# Editing a minibinder against a Pseudomonas marianensis autotransporter

The target is the autotransporter outer membrane beta-barrel domain-containing protein from Pseudomonas marianensis.

Target sequence: MDRGYRNAGDIVRSSGETDVTIIGSKLRFDWLNALTLGSTAFTPYTSVSHVEAKFDGYTETGGGFPVRWNDRTERTTTGRVGTDAVHTLSPTVSLLARLEGVHRFDDKSDGARGELLGLSTFELPGQAYRQNWVRSAVGVEAALGGGVGSVMLNGTSEGGDADYWLALNYKWLL

Starting binder sequence: MIETSFTFVIPSEDDLEDAADELADDLISRYDPDGTGERLPLLIYTYDSADGILRVRVQFIDSNGKLRSGRVSIEVIIQ

Folding the sequences together gives this model.
């Protein structure tokens, strides 16, 4: 993706040398197996989360115009409505799916502040956030050895264009 | 407390929240294997890029009907 939108993962990757601390809290309510059609069970859910990401300030080195960036904190509050679906293929293998709509209550990021060393201070305005998007996932969960493993293909439209990634997970039951 | 470590790619802050949910469910499944308990709605997580550790706290009612507060941590590597 070649757009410059911001999120915690992108910010951490793109800033490499800047520390970030994230704290999140979430309230989630599930209606477990509210609908079962044959071997497929659906669990609708809703949640609200609030996340604060603090980025440490830093001073660039070298060049003709070094810049000192202040600390900043980005805050987001999001609501989600979606459903999980589990399709049982066998006693040990299930197909998984998720579809979820997301609403971010915040319309723009906090601005950035700093100093052009030896010249002046500055303040940049925040960037607009996408406020509505969809996430989806499909995958497989299977009993493997003494635990459970899964592979999930995830998709999001948060950045405007579709974006995808794979998640692998394995958990021991003991 | 139980700690579990693994590595994955996180393209957004939503993925940290999803990872925190999965860790919470993993922790709960060890104390409520029969599924007769209940996960309470509140999930709290923190991530610090200095050590790359996601820390998760969750409350639940275990299979014996007792309220538990669990903590779990995982190393996260962001690419």
């Amino acid at each position: 993706m070649d757009r410059g939108y911001r999120n915690a993962g992108d910010i951490v990757r793109s800033s490499g040398e800047t520390d970030v601390t994230i704290i999140g809290s979430k309230l989630r309510f599930d209606w477990l197996n509210a609908l079962t059609l044959g071997s497929t069970a659906f669990t609708p859910y809703t949640s609200v989360s609030h996340v604060e990401a603090k980025f440490d300030g830093y001073t660039e080195t070298g060049g003709g115009f070094p810049v000192r960036w202040n600390d900043r904190t980005e805050r987001t509050t999001t609501g989600r409505v979606g459903t999980d679906a589990v399709h049982t293929l066998s006693p040990t293998v299930s197909l998984l799916a998720r579809l979820e709509g997301v609403h971010r209550f915040d319309d723009k990021s906090d601005g950035a502040r700093g100093e052009l060393l030896g010249l002046s201070t500055f303040e940049l305005p925040g960037q607009a956030y996408r406020q509505n998007w969809v996430r989806s996932a499909v995958g497989v969960e299977a009993a493997l050895g003494g635990g459970v493993g899964s592979v999930m293909l995830n998709g999001t439209s948060e950045g405007g264009d579709a974006d995808y990634w794979l998640a692998l997970n394995y958990k021991w039951l003991l | 407390m139980i700690e579990t470590s693994f590595t994955f790619v996180i393209p957004s802050e939503d993925d940290l929240e999803d990872a925190a949910d999965e860790l919470a469910d993993d922790l709960i499944s060890r104390y409520d294997p029969d599924g007769t308990g209940e996960r309470l709605p509140l999930l709290i997580y923190t991530y610090d890029s200095a050590d790359g550790i996601l820390r998760v706290r969750v409350q639940f009612i275990d299979s014996n009907g007792k309220l538990r507060s669990g903590r779990v941590s995982i190393e996260v590597i962001i690419q």

Every structure and binding outcome here comes from computation, and none has been measured.

## Round 1: E13R+D14E

Predicted binding for E13R+D14E falls far below the starting design, which remains the working design. Binder Glu13 originally rests against target Ala8, while Asp14 forms salt bridges with target Arg80 and Arg135. The variant cannot be placed reliably, so its contacts are unknown. Adding a positive charge near those arginines may be unfavorable.

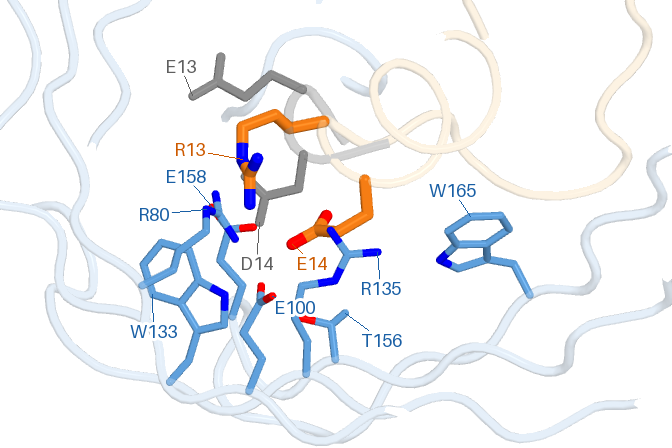
E13R+D14E laid onto the earlier pose, with old side chains gray, new ones orange and target residues, including Arg80 and Arg135, blue. The close-ups each come from a single predicted structure, whose polar contacts are dashed; the text goes by what most predictions agree on, which may be fewer bonds.

## Round 2: I10H+I78Q

In the modelled complex, I10H+I78Q greatly enhances affinity and becomes the working design. Binder position 10 has no stable contact before or after, and Gln78 gives up Ile78's packing against target Gly9 and Arg13.

The binder shifts: its Gly37 gains a backbone hydrogen bond with target Leu32, and its Glu38 meets target Phe29, although its Asp15 loses a salt bridge. The benefit may come from this repositioning, but neither edit can be credited alone.

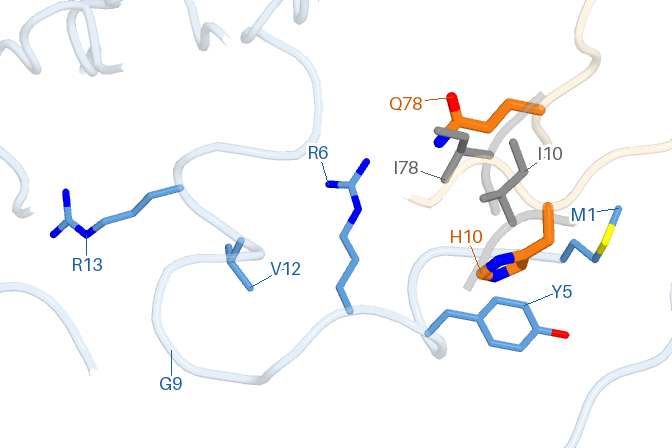
I10H+I78Q, with target Gly9, Val12 and Arg13.

## Round 3: F6R+P11L

If we introduce F6R+P11L, we can expect much looser binding, so both edits are dropped. Binder position 6 only grazes target Asn169 with either side chain, and position 11 has no lasting contact. The losses lie elsewhere: in a shifted pose, binder Gly37 and Arg39 lose their backbone bonds to target Leu32 and Asp30. Fraying of this strand pairing is a plausible cause.

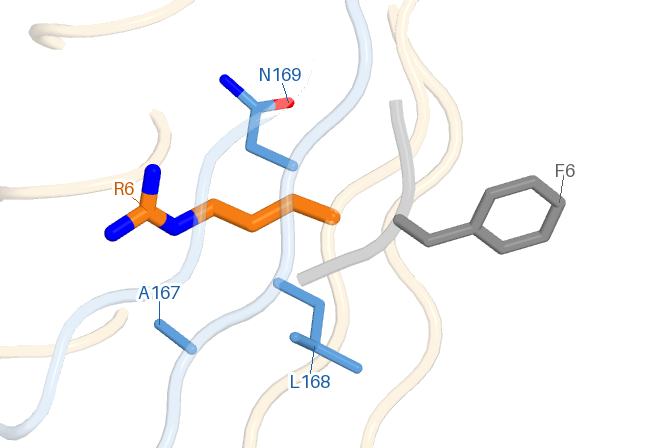
F6R near target Leu168 and Asn169, with the old binder laid onto the new pose.

## Round 4: E22K+E38P

E22K+E38P is predicted to bind about as tightly as the working design and is not kept. Binder Glu22 hydrogen-bonds to target Asn169 and pairs with target Lys171, whereas Lys22 merely brushes the asparagine. Binder Pro38 packs against target Phe29 and Trp31, as glutamate does. Either the lost salt bridge matters little or the proline compensates.

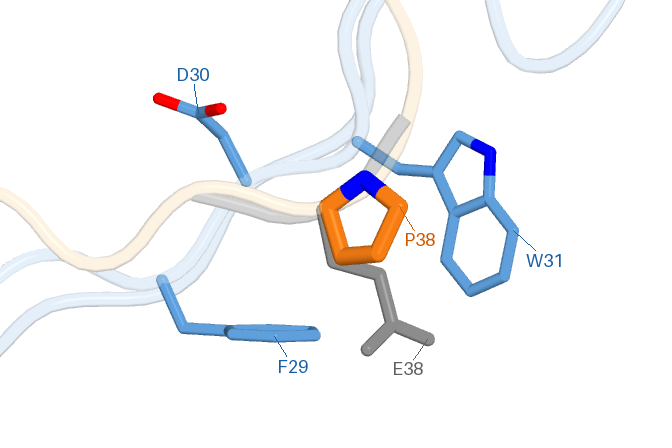
E38P beside target Phe29, Asp30 and Trp31.

## Round 5: E13D+D21E+D25E+Q78N

Let's talk about E13D+D21E+D25E+Q78N. It badly hurts predicted binding and is discarded. The shorter binder Asp13 loses its packing against target Val51. Binder positions 21 and 25 both lose their salt bridges to target Arg28, though Glu21 still pairs with target Lys26. Binder position 78 stays out of steady contact. Every charge is conserved, which suggests that side-chain length matters too.

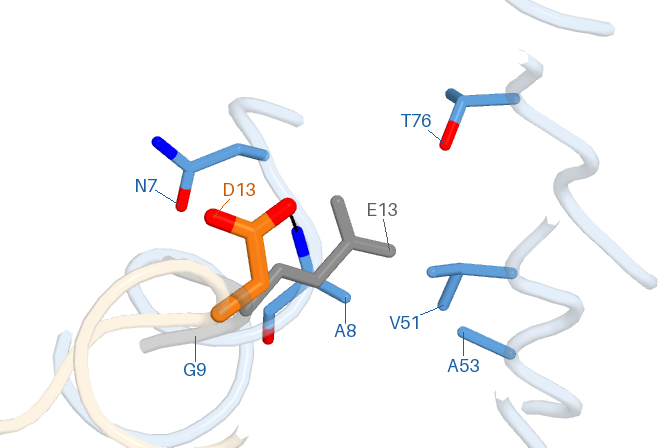
E13D, with target Asn7 and Val51.

## Round 6: E17W+E22Q+D25Y+R39L

Computed affinity decreases sharply with E17W+E22Q+D25Y+R39L, and the working design stands. Binder Trp17 spreads over target residues including Lys26 and Val51, but cannot replace Glu17's salt bridges to target Lys26 and Arg80. Binder Gln22, Tyr25 and Leu39 likewise give up bridges to target Lys171, Arg28 and Asp30, respectively. New packing by Tyr25 and Leu39 against target Leu32 seems a poor trade on so charged a surface.

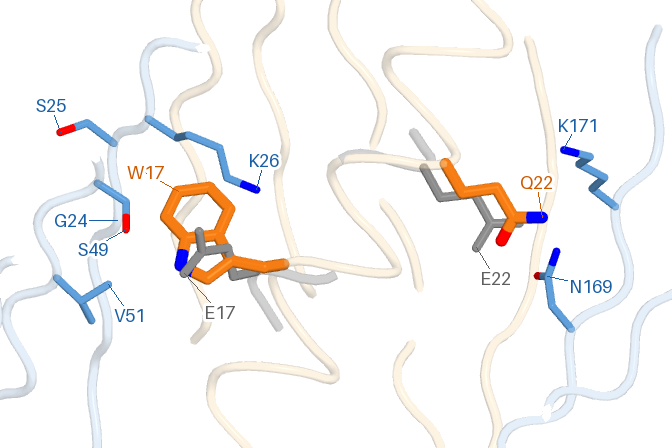
E17W+E22Q, with target Lys26, Val51, Asn169 and Lys171.

## Round 7: I2F+E3R

The prediction places I2F+E3R below the working design, so it is set aside. Binder Phe2 packs against target Trp172 and Leu173, where isoleucine hardly reaches the target, and position 3 remains marginal. However, the pose moves, separating binder Asp25 from target Arg28 and binder Asp26 from target Lys171. Those losses may outweigh the aromatic contact.

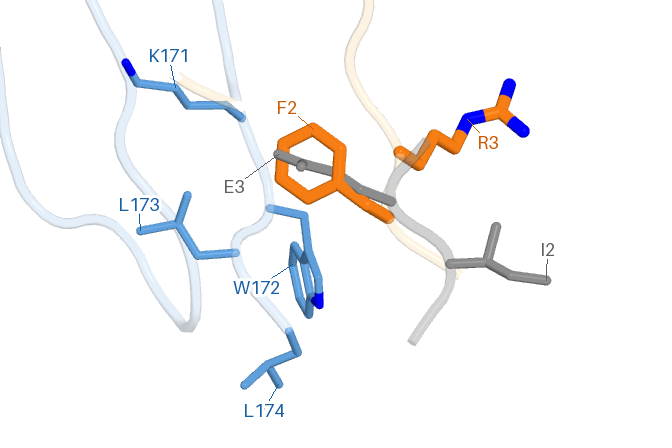
I2F+E3R near target Trp172 and Leu173, with the old binder laid onto the new pose.

## Round 8: E38Y+S49F

For the modelled complex, E38Y+S49F is a strongly affinity-reducing change and is not adopted. Binder Tyr38 keeps contact with target Trp31 but loses Phe29. Binder Ser49 hydrogen-bonds to the backbone of target Val20, whereas Phe49 pairs with target Ile22. Binder Tyr45 also gains a backbone bond to target Lys26, suggesting that the strand has slipped into a less favorable register.

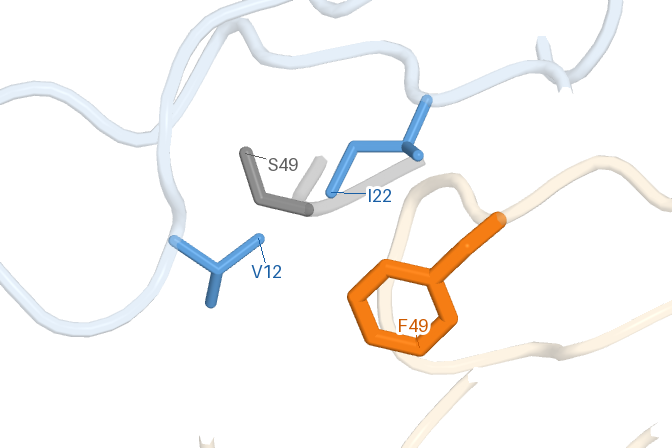
S49F near target Val12 and Ile22, with the old binder laid onto the new pose.

## Round 9: E13R+D15P+R39E+Y45L

With E13R+D15P+R39E+Y45L, we see far looser predicted binding, and nothing carries forward. No dependable pose emerges, so only the old contacts offer clues. Binder Glu13 touches target Val51, Asp15 hydrogen-bonds to target Trp165, Arg39 pairs with target Asp30, and Tyr45 covers target Gly24. Proline could disturb the helix, and Glu39 could repel the target aspartate.

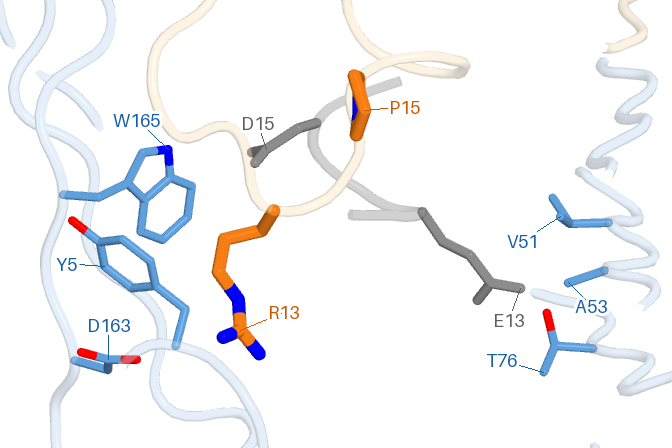
E13R+D15P laid onto the earlier pose, with target Val51 and Trp165.

## Round 10: E3I+T4F+R39Q+P41E

E3I+T4F+R39Q+P41E is expected to make the binder neither much tighter nor much looser, leaving the working design in place. Binder Ile3 and Phe4 turn glancing contacts into packing along target residues 171 to 174. Binder Gln39 loses the salt bridge to target Asp30, while Glu41 gains one to target Arg28 but sits near that same aspartate. Both keep their backbone bonds, and the gains and losses may cancel.

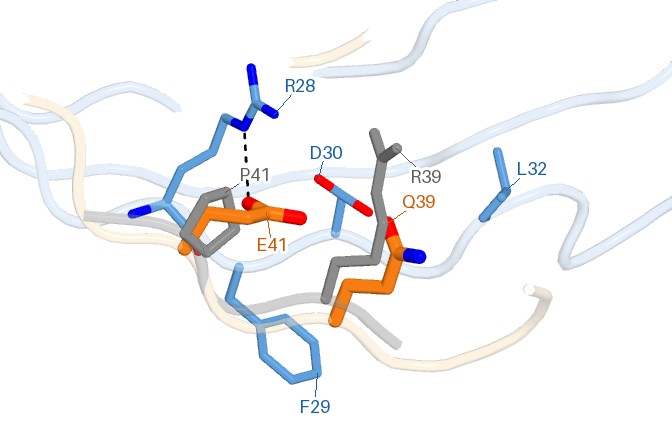
R39Q+P41E beside target Arg28, Asp30 and Leu32.

## Round 11: F8P+L40T+L42M+Y45F

Consider F8P+L40T+L42M+Y45F. It severely hurts computed binding and is dropped. Binder Leu40 and Leu42 both lie against target Leu27, but neither replacement holds a contact. Binder Phe45 loses the backbone bond to target Gly24, and Pro8 loses Phe8's faint contacts. Weaker hydrophobic packing may loosen the strand, though the edits cannot be separated.

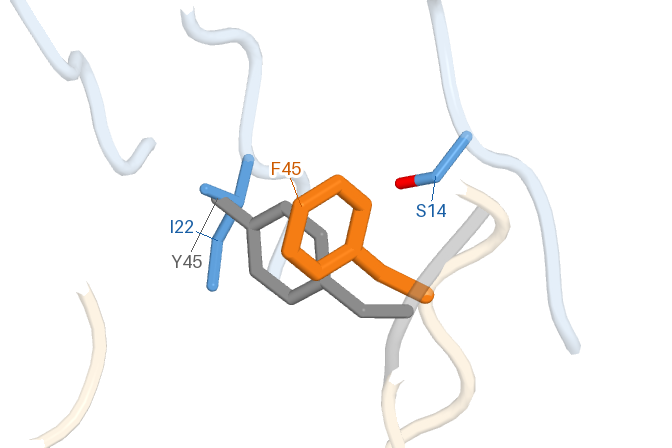
Y45F near target Ser14 and Ile22, with the old binder laid onto the new pose.

## Round 12: D14E+D15M+E22L+L40K

Predicted affinity drops steeply with D14E+D15M+E22L+L40K, which is also discarded. Binder Glu14 keeps the bridge to target Arg80 but loses Arg135, and Met15 swaps a hydrogen bond to target Trp165 for packing. Binder Leu22 disengages, and Lys40 loses target Leu27. Both variants containing D14E fare poorly, hinting that aspartate fits better, although neither isolates it.

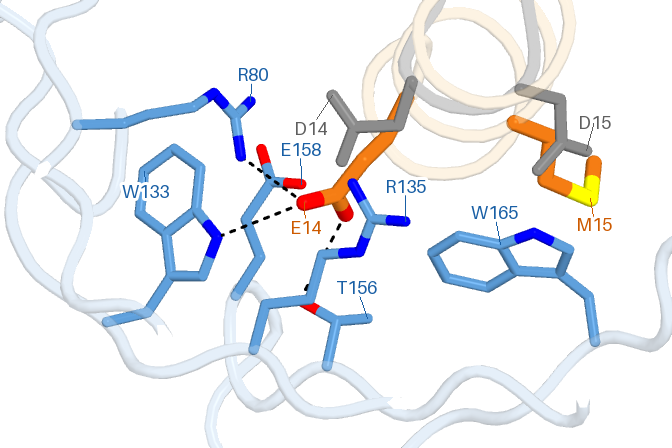
D14E+D15M, with target Arg80, Arg135 and Trp165.

## Round 13: S5F+F6R+P41V+L43I

Computed binding puts S5F+F6R+P41V+L43I above the working design, which it replaces. Where binder Ser5 only skims the surface, Phe5 packs against target Lys171, Trp172 and Leu173, a plausible source of the gain. Binder Val41 and Ile43 keep their backbone bonds to target Arg28 and Lys26, and beta-branched residues generally suit strands. Binder Arg6 makes only light contact, and its presence here shows that round 3 does not rule it out.

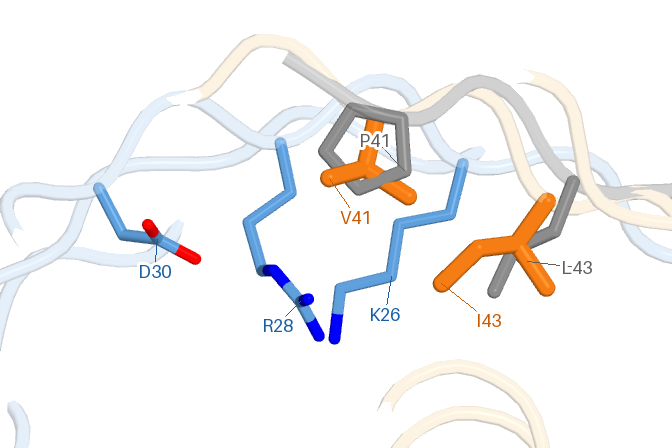
P41V+L43I beside target Lys26, Arg28 and Asp30.

## Round 14: F5V+R6Y+G35L+V41I

F5V+R6Y+G35L+V41I is modelled as roughly affinity-neutral and is not kept. Binder Val5 loses the phenylalanine's packing, and Ile41 retains only its backbone bond to target Arg28. Binder positions 6 and 35 stay peripheral. The contacts do not explain the even result, which cautions against crediting Phe5 alone for round 13.

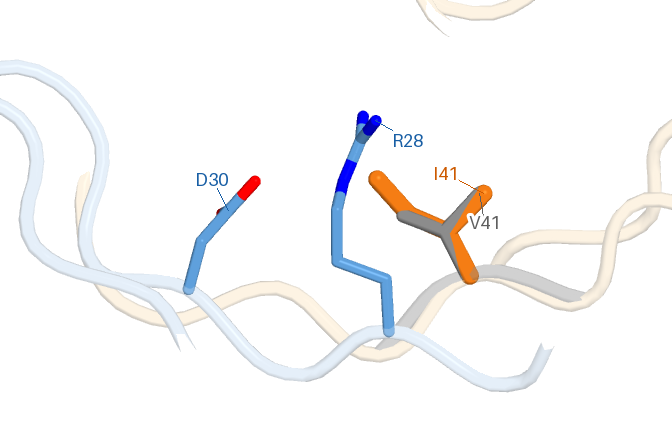
V41I beside target Arg28 and Asp30.

## Round 15: S49L+Q59I

If we introduce S49L+Q59I, predicted binding holds about steady, and the working design stays. Binder Leu49 loses serine's side-chain hydrogen bond but keeps backbone pairing and packing with target Val20, so the hydroxyl appears dispensable here. Binder position 59 has no stable contact either way. New contacts in the shifted pose, including binder Thr7 with target Leu168, may compensate.

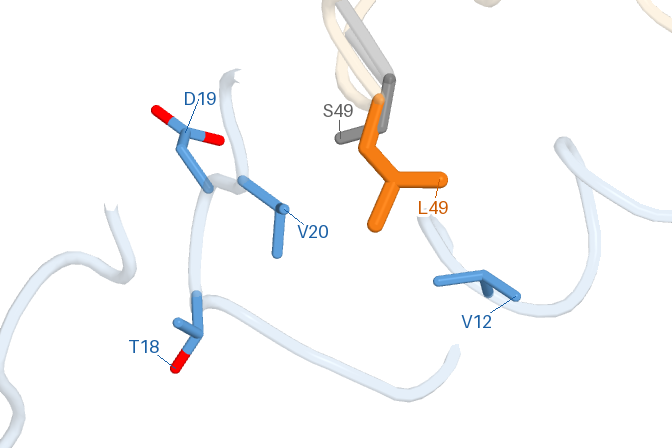
S49L, with target Asp19 and Val20.

## The resulting design

The best design carries S5F+F6R+I10H+P41V+L43I+I78Q. It is predicted to bind far better than the start, with a confidently modelled interface.

Final sequence: MIETFRTFVHPSEDDLEDAADELADDLISRYDPDGTGERLVLIIYTYDSADGILRVRVQFIDSNGKLRSGRVSIEVIQQ

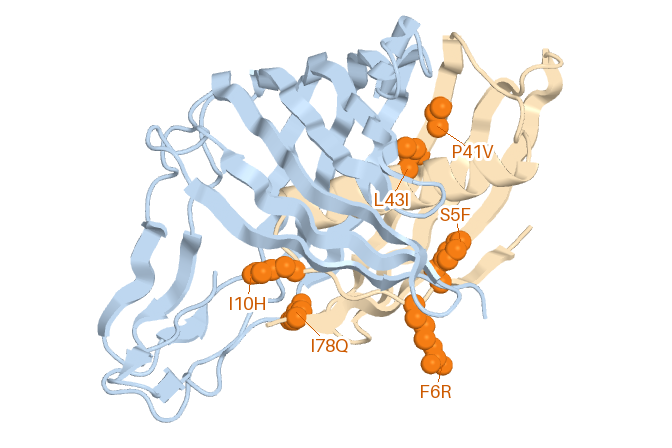
The final complex, with the target pale blue, the binder pale orange and changed side chains as orange spheres.

## What this target wants

The predictions favor a binder strand, with its flanking loops, that pairs from Gly37 to Ser49 along the target backbone from Leu32 to Val20. Hydrophobic side chains suit binder positions 40 to 43, with Leu40 against target Leu27 and Phe29, while binder Tyr45 and Tyr47 cover target Gly24 and Ile22. An aromatic at binder position 5 may add useful packing.

They also favor an acidic helix face: binder Asp14, Glu17, Asp18, Asp21, Asp25 and Asp26 meet target Lys26, Arg28, Arg80, Arg98, Arg135 and Lys171.

Since every round combines edits, the warnings apply to combinations. Avoid resizing or neutralizing several helix acids together, stripping the strand's leucines, or adding bulk that moves the strand out of register.